A methionine on a β-strand offers a greasy foothold among the charged side chains of this site. It belongs to the target, a cyanovirin-N domain-containing protein from leotiomyceta. All structures and binding effects here are computed, not measured, and may be mistaken.

Target: MRSTTAAVASSPVQLLLLLHSPSKQLPHPTPSTMSFHLSGEDIRIEDNHILRARLRNVNGDLVDAEIDLDHCLGNADGMIQWDNRDFSQSCQNVHYAIEGGGAVPVLRCELRTEEGNWEARDVNLAERIENQDGRFVFT

Starting binder: MKKEDRKLYRKIARAFRKMYYKLEGEGLLSPEEVIQYYELMREFRRESEKKPPKELLEELLKKYQ

Predicted structure:
Amino acid sequence: MRSTTAAVASSPVQLLLLLHSPSKQLPHPTPSTMSFHLSGEDIRIEDNHILRARLRNVNGDLVDAEIDLDHCLGNADGMIQWDNRDFSQSCQNVHYAIEGGGAVPVLRCELRTEEGNWEARDVNLAERIENQDGRFVFT
Amino acid sequence: MKKEDRKLYRKIARAFRKMYYKLEGEGLLSPEEVIQYYELMREFRRESEKKPPKELLEELLKKYQ
């Protein structure tokens, strides 16, 4: 018996997801480079740009950690941009949220455009921020 | 990047986010679908820095042929 998958998108977002071809096999994290949201507690963003948490180190101990996201992110005319700086100088309402049942550590904010309008934006911080032995690392 | 291309990319990002949060807020997305949304947006941001919107759209459409 041959099974033919006829993908019928049930929503516009489902259709958009079908346009993306995610890897079938994701790399496993190593013990020293686990995603910070899975190995940290009390994760929050303070002052619109300081990511703070208690991060588990290689000994299993929670230690205080922070990273200045203004050294990692910028605002490119209302779009979030890694490898840029000072995103918080033209932002408002920056906060941390966990989504996908705990799977995605999100920065949520509003960014000012060159026209002076505000665009609501989100980014998965795990794209480029890791826990390495109880320290935030921008990779 | 042309000013028109930047404006179009902002509109596209706004549309994706609006639809995502409607569905996510109604509990209609599995955790895997949430992960895939953020992977799509990661790729969108990366590619939007490299090419105009028409070229990016054509590449995405080829993926599903």
């Amino acid at each position: 018996m041959r099974s033919t998958t006829a993908a019928v998108a049930s929503s516009p977002v489902q259709l958009l997801l079908l346009l993306h071809s995610p890897s079938k096999q994701l790399p496993h994290p190593t013990p020293s480079t686990m995603s910070f949201h899975l190995s940290g507690e009390d994760i929050r963003i303070e002052d619109n740009h300081i990511l703070r948490a208690r991060l588990r180190n290689v000994n299993g101990d929670l230690v205080d950690a922070e990273i200045d996201l203004d050294h990692c992110l910028g605002n490119a005319d209302g779009m979030i941009q890694w490898d840029n700086r000072d995103f918080s100088q033209s932002c408002q309402n920056v906060h941390y949220a966990i989504e996908g049942g705990g799977a995605v550590p999100v920065l949520r904010c509003e960014l000012r455009t060159e026209e002076g309008n505000w665009e609501a934006r989100d980014v998965n911080l795990a794209e480029r921020i890791e826990n390495q032995d109880g320290r935030f690392v921008f990779t | 990047m042309k000013k028109e291309d930047r404006k179009l990319y902002r509109k596209i990002a706004r549309a994706f986010r609006k639809m995502y949060y409607k569905l996510e807020g109604e509990g209609l997305l599995s955790p895997e679908e949430v992960i895939q949304y953020y992977e799509l947006m990661r790729e969108f941001r990366r590619e939007s820095e490299k090419k105009p919107p028409k070229e990016l759209l054509e590449e995405l459409l080829k993926k599903y042929q």

The binder is a 65-residue, three-helix miniprotein. Its first helix faces target Asp77, Met79, Glu119 and Asp122, and its second reaches target Val104, Val106 and Glu127. Every mutation is in the binder, and each variant is compared with the template, the best design so far.

What happens on changing tyrosine 9 to phenylalanine and tyrosine 38 to phenylalanine? Predicted affinity rises, and this variant becomes the template. Binder residue 9 only grazes target Met79 in either form. Binder residue 38 gives up its hydrogen bond to target Glu99 but still rests against target Val104, Val106 and Asn124. A plain ring may suit this largely nonpolar patch, though either mutation could be responsible.

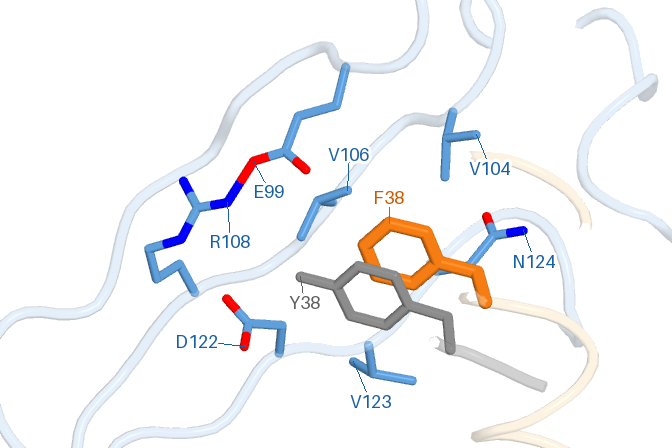
Tyrosine 38 to phenylalanine near target Glu99, Val104, Val106 and Asn124, with the old side chain gray, the new one orange and target residues blue. The close-ups each come from a single predicted structure, whose polar contacts are dashed; the text counts only contacts that most of the models share.

What about lysine 7 to asparagine with glutamate 33 to phenylalanine? Predicted affinity holds about level, so the template stays. The new ring lies against target Leu16, Leu19 and His20, but binder Arg10 loses its salt bridge to target Glu115, which Asn7 does not contact either. Gains and losses may cancel.

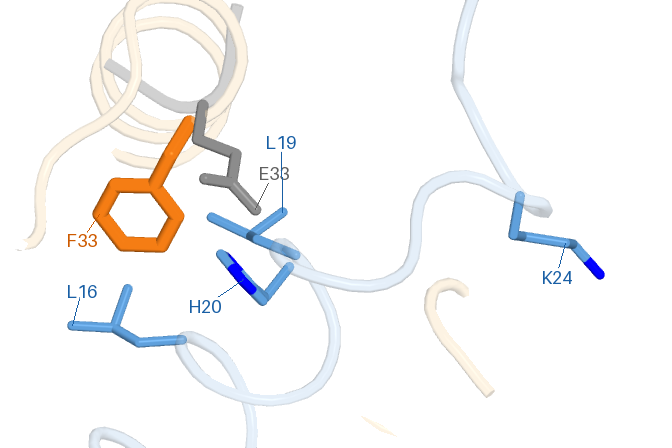
Glutamate 33 to phenylalanine beside target Leu16, Leu19 and His20.

How does the binder take arginine 14 to tyrosine and glutamine 36 to threonine? The predicted loss is large. Binder Arg14 forms a salt bridge with target Glu119, whereas the uncharged tyrosine finds no lasting partner. Binder Thr36 meets target Leu26, but binder Ala13 and Phe44 leave target Met79. The missing charge pair is a plausible cause.

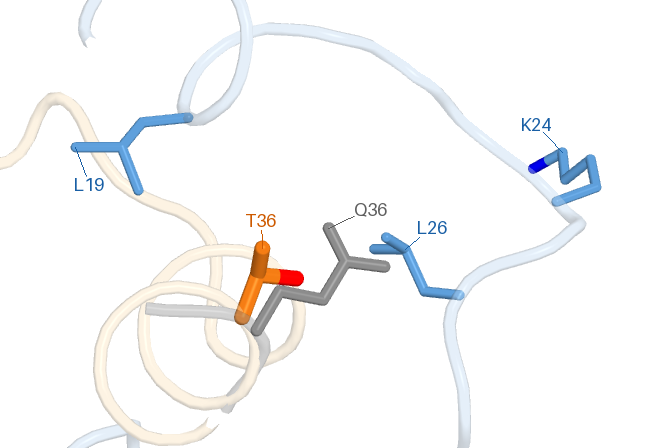
Glutamine 36 to threonine near target Leu19, Lys24 and Leu26.

What comes of glutamate 39 to aspartate with arginine 45 to leucine? The pair is expected to hurt badly. Binder residue 39 stays clear of the target, while residue 45 trades a salt bridge with target Glu127 for nonpolar contact with target Met79, and the binder repositions. That contact seems a poor substitute for the charge pair.

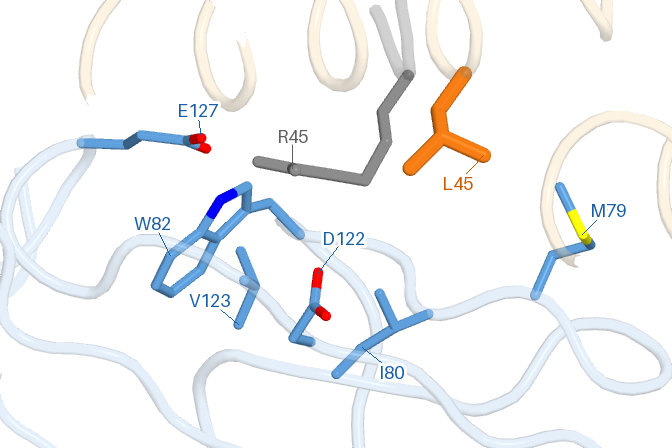
Arginine 45 to leucine with target Met79, Ile80 and Glu127.

How do phenylalanine 38 to asparagine and leucine 40 to lysine fare? Predicted affinity falls sharply, and the binder can no longer be placed reliably. In the template, binder Phe38 covers target Val104 and Val106, while Leu40 has no regular partner. A small polar amide would probably cover those valines poorly, although the lysine may share the blame.

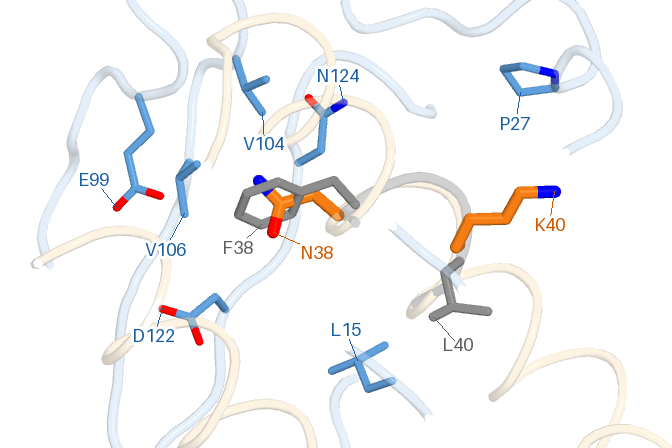
Phenylalanine 38 to asparagine and leucine 40 to lysine, overlaid on the earlier design's pose, with target Leu15, Val104, Val106 and Asn124.

What follows from alanine 13 to lysine and proline 31 to asparagine? The variant ranks far lower. Binder Asn31 keeps the contact with target Gly100 and adds a hydrogen bond to the backbone of target Gly101. Binder Lys13 still touches target Met79, but the binder moves and its Arg10 slips off target Gly78 and Thr113. A long, charged side chain may not fit where alanine sits.

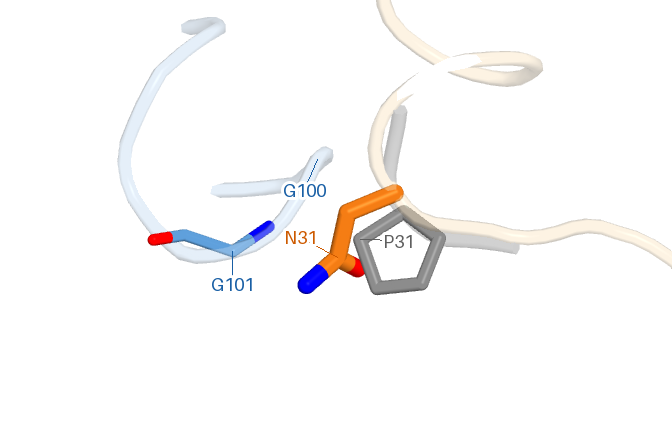
Proline 31 to asparagine by target Gly100 and Gly101, with the old binder overlaid on the new pose.

What is the effect of leucine 28 to proline and leucine 57 to isoleucine? There is a predicted loss. Neither position contacts the target consistently, before or after, so direct contacts do not explain it. Proline in a loop or a β-branched residue in a helix might disturb the binder's own shape.

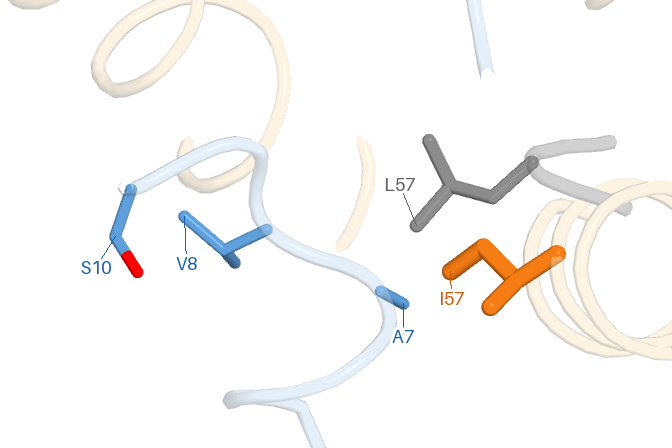
Leucine 57 to isoleucine, shown with target Ala7, Val8 and Ser10.

What about arginine 10 to glutamine and tyrosine 64 to glutamate? The ranking is essentially unchanged, and the template stays. Binder residue 10 loses its salt bridges to target Asp77 and Glu115, yet glutamine still hydrogen-bonds to target Asp77. Binder Lys3 and Lys7 now pair with target Glu115, perhaps compensating. Binder residue 64 loses only faint contacts.

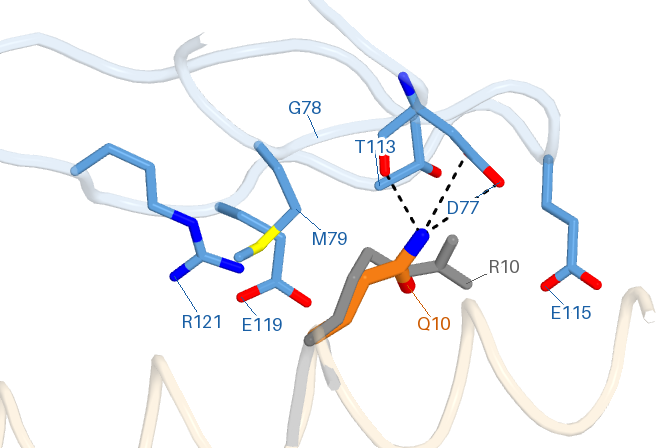
Arginine 10 to glutamine among target Asp77, Met79, Glu115 and Arg121.

Do glutamine 36 to lysine and glutamate 39 to aspartate make a difference? Predicted affinity hardly moves, despite a new hydrogen bond from binder Lys36 to the backbone of target Leu19. The template is kept. Since binder Asp39 is tolerated here, the earlier large loss more likely came from replacing binder Arg45.

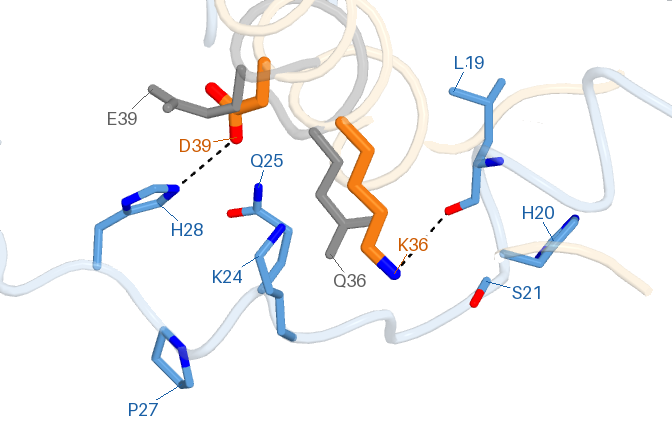
Glutamine 36 to lysine and glutamate 39 to aspartate near target Leu19, His20 and His28.

How do arginine 17 to histidine and leucine 61 to phenylalanine compare? They rank level with the template, which remains. Binder Arg17 pairs with target Asp122 but sits near the like-charged target Arg108. Histidine gives up both attraction and repulsion and hydrogen-bonds to that arginine, possibly an even trade. Binder residue 61 stays off the interface.

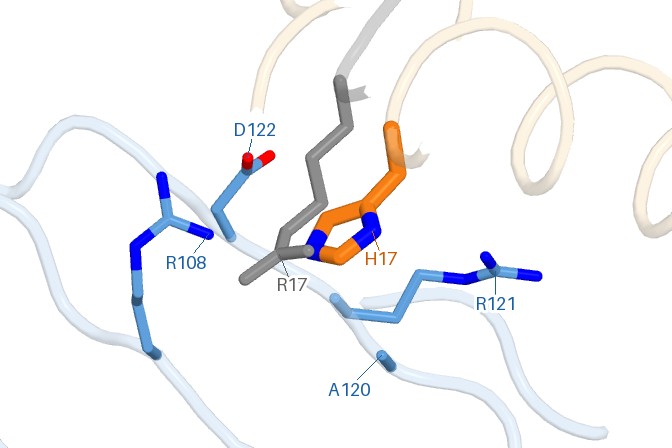
Arginine 17 to histidine beside target Arg108, Ala120, Arg121 and Asp122.

What happens with leucine 40 to glutamine and leucine 57 to arginine? The variant ranks lower. Binder Gln40 merely brushes target Leu18, and binder residue 57 still has no partner. The binder shifts, and its Arg17 loses packing against target Asp122. These leucines may support the helical bundle, though the contacts cannot show that.

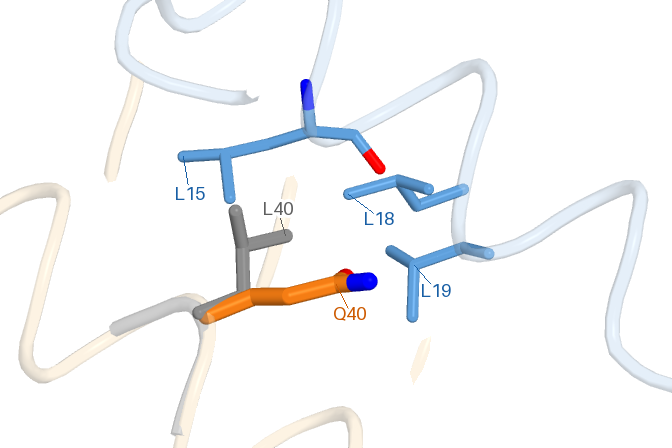
Leucine 40 to glutamine near target Leu15, Leu18 and Leu19.

What do tyrosine 37 to leucine and glutamate 49 to alanine do? Predicted affinity falls. Alanine cannot keep the hydrogen bond from binder Glu49 to target Gln81, while binder residue 37 has no stable contact in either form. The binder also settles differently, taking its Phe44 off target Met79. Either mutation could be the cause.

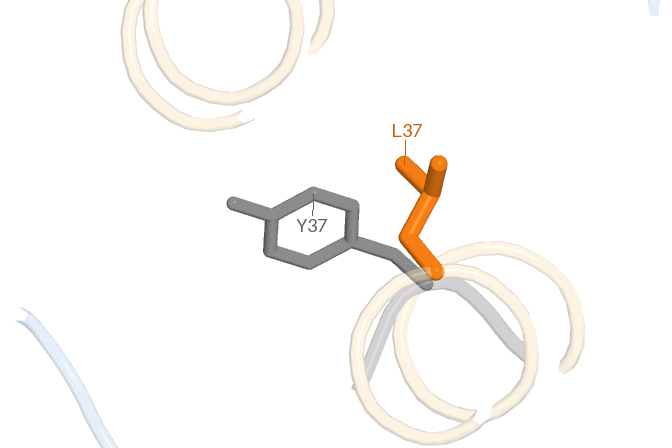
Tyrosine 37 to leucine, with the old binder overlaid on the new pose and no target residue near enough to draw.

What about tyrosine 21 to serine with leucine 40 to methionine? The result is a predicted gain, and this variant becomes the template. Binder Tyr21 hydrogen-bonds to target Glu99, Arg108 and Asp122, whereas neither Ser21 nor Met40 holds onto the target. The binder resettles, its Lys7 pairing with target Glu115 and its Arg17 leaning on target Arg121. Removing the bulky ring may allow a better fit, but the contacts alone do not explain the gain.

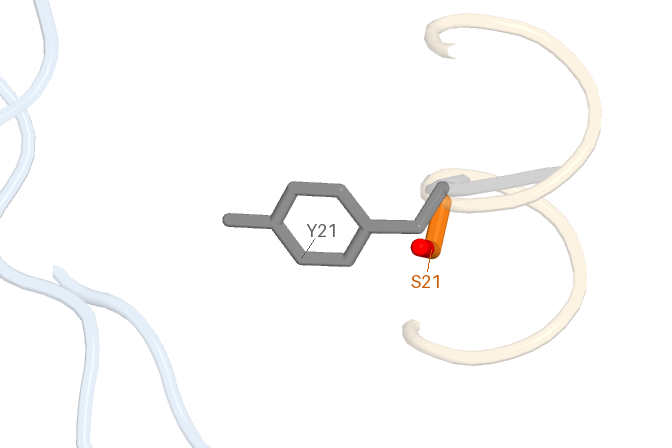
Tyrosine 21 to serine, with the old binder overlaid on the new pose and no target residue within drawing range.

How does this template respond to glutamine 36 to threonine and glutamate 49 to glutamine? Predicted affinity stays about the same, and neither is kept. Binder residue 36 is now free of the target, and residue 49 loses only a glancing contact with target Gln81. Threonine's harmlessness here suggests that replacing binder Arg14 drove the earlier loss, although the template differs.

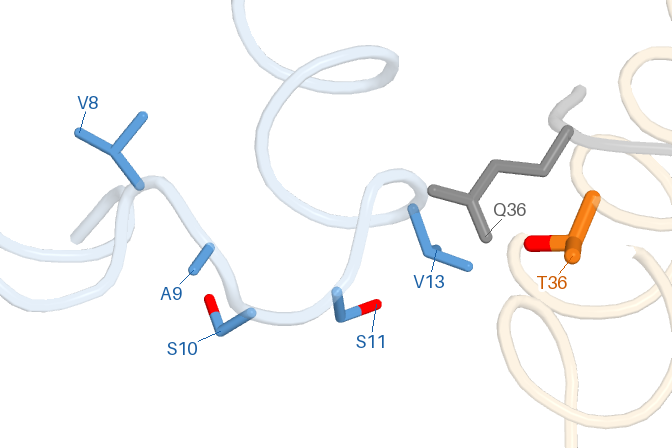
Glutamine 36 to threonine, shown with target Val8, Ser10 and Val13.

What results from glutamate 33 to arginine and glutamine 36 to aspartate? There is no clear predicted change, so the template stands. Neither position engages the target before or after, which may be why both tolerate a different charge.

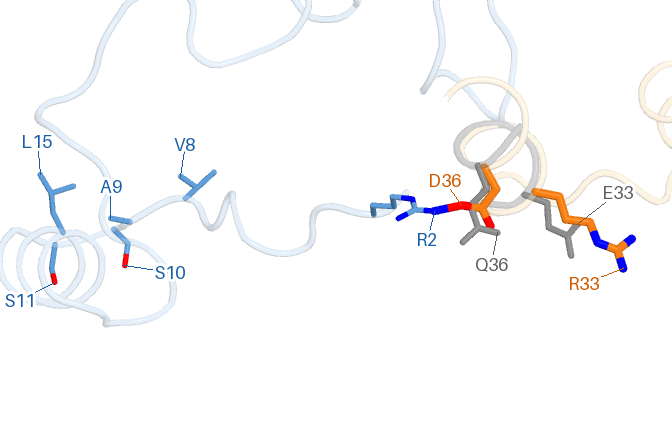
Glutamate 33 to arginine and glutamine 36 to aspartate, shown with target Arg2, Val8 and Leu15.

What comes of arginine 10 to leucine and leucine 29 to histidine? The pair is expected to hurt. Binder Leu10 lies against target Gly78 and Met79 but cannot form arginine's salt bridges to target Asp77 and Glu115. Since glutamine is tolerated here, hydrogen bonding may matter more than charge itself. Binder residue 29 makes no lasting contact, though its effect is not isolated.

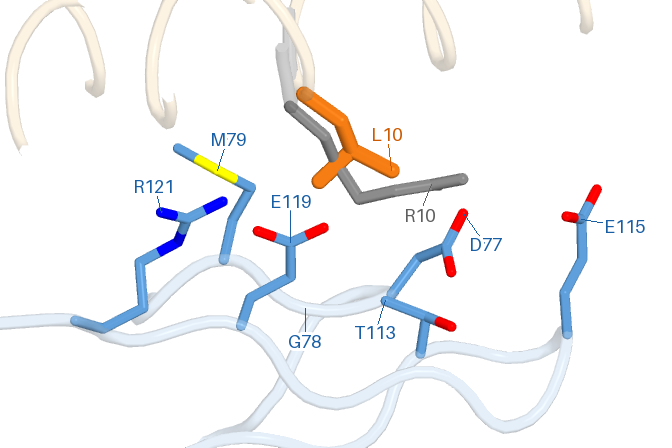
Arginine 10 to leucine among target Asp77, Gly78, Met79 and Glu115.

The best design overall ranks higher than the start and has a confidently predicted interface. It carries tyrosine 9 to phenylalanine, tyrosine 21 to serine, tyrosine 38 to phenylalanine and leucine 40 to methionine.

Final binder: MKKEDRKLFRKIARAFRKMYSKLEGEGLLSPEEVIQYFEMMREFRRESEKKPPKELLEELLKKYQ

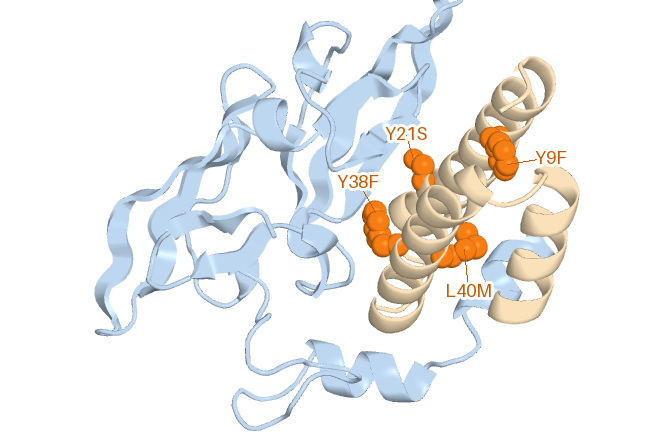
The final complex, with the target pale blue, the binder pale orange and side chains that differ from the start as orange spheres.

The mutations all came in pairs, so lessons about single positions remain inferences. The predictions favor a nonpolar ring at binder position 38, over target Val104 and Val106, and arginines at binder positions 14 and 45, facing target Glu119 and Glu127. Binder position 10 appears to need a hydrogen-bonding side chain for target Asp77, and position 17 accepts arginine or histidine. Small Ala13 and aromatic Phe44 on the binder cover target Met79. Serine suffices at binder position 21, and positions 33 and 36 are permissive.

The predictions argue against replacing those arginines with hydrophobic residues, crowding target Met79 with lysine, or putting a small polar residue at binder position 38. Polar replacements at binder positions 40 and 57 and proline at 28 also look risky. Extra contacts with the target's leucine-rich N-terminal stretch bring no predicted benefit in themselves.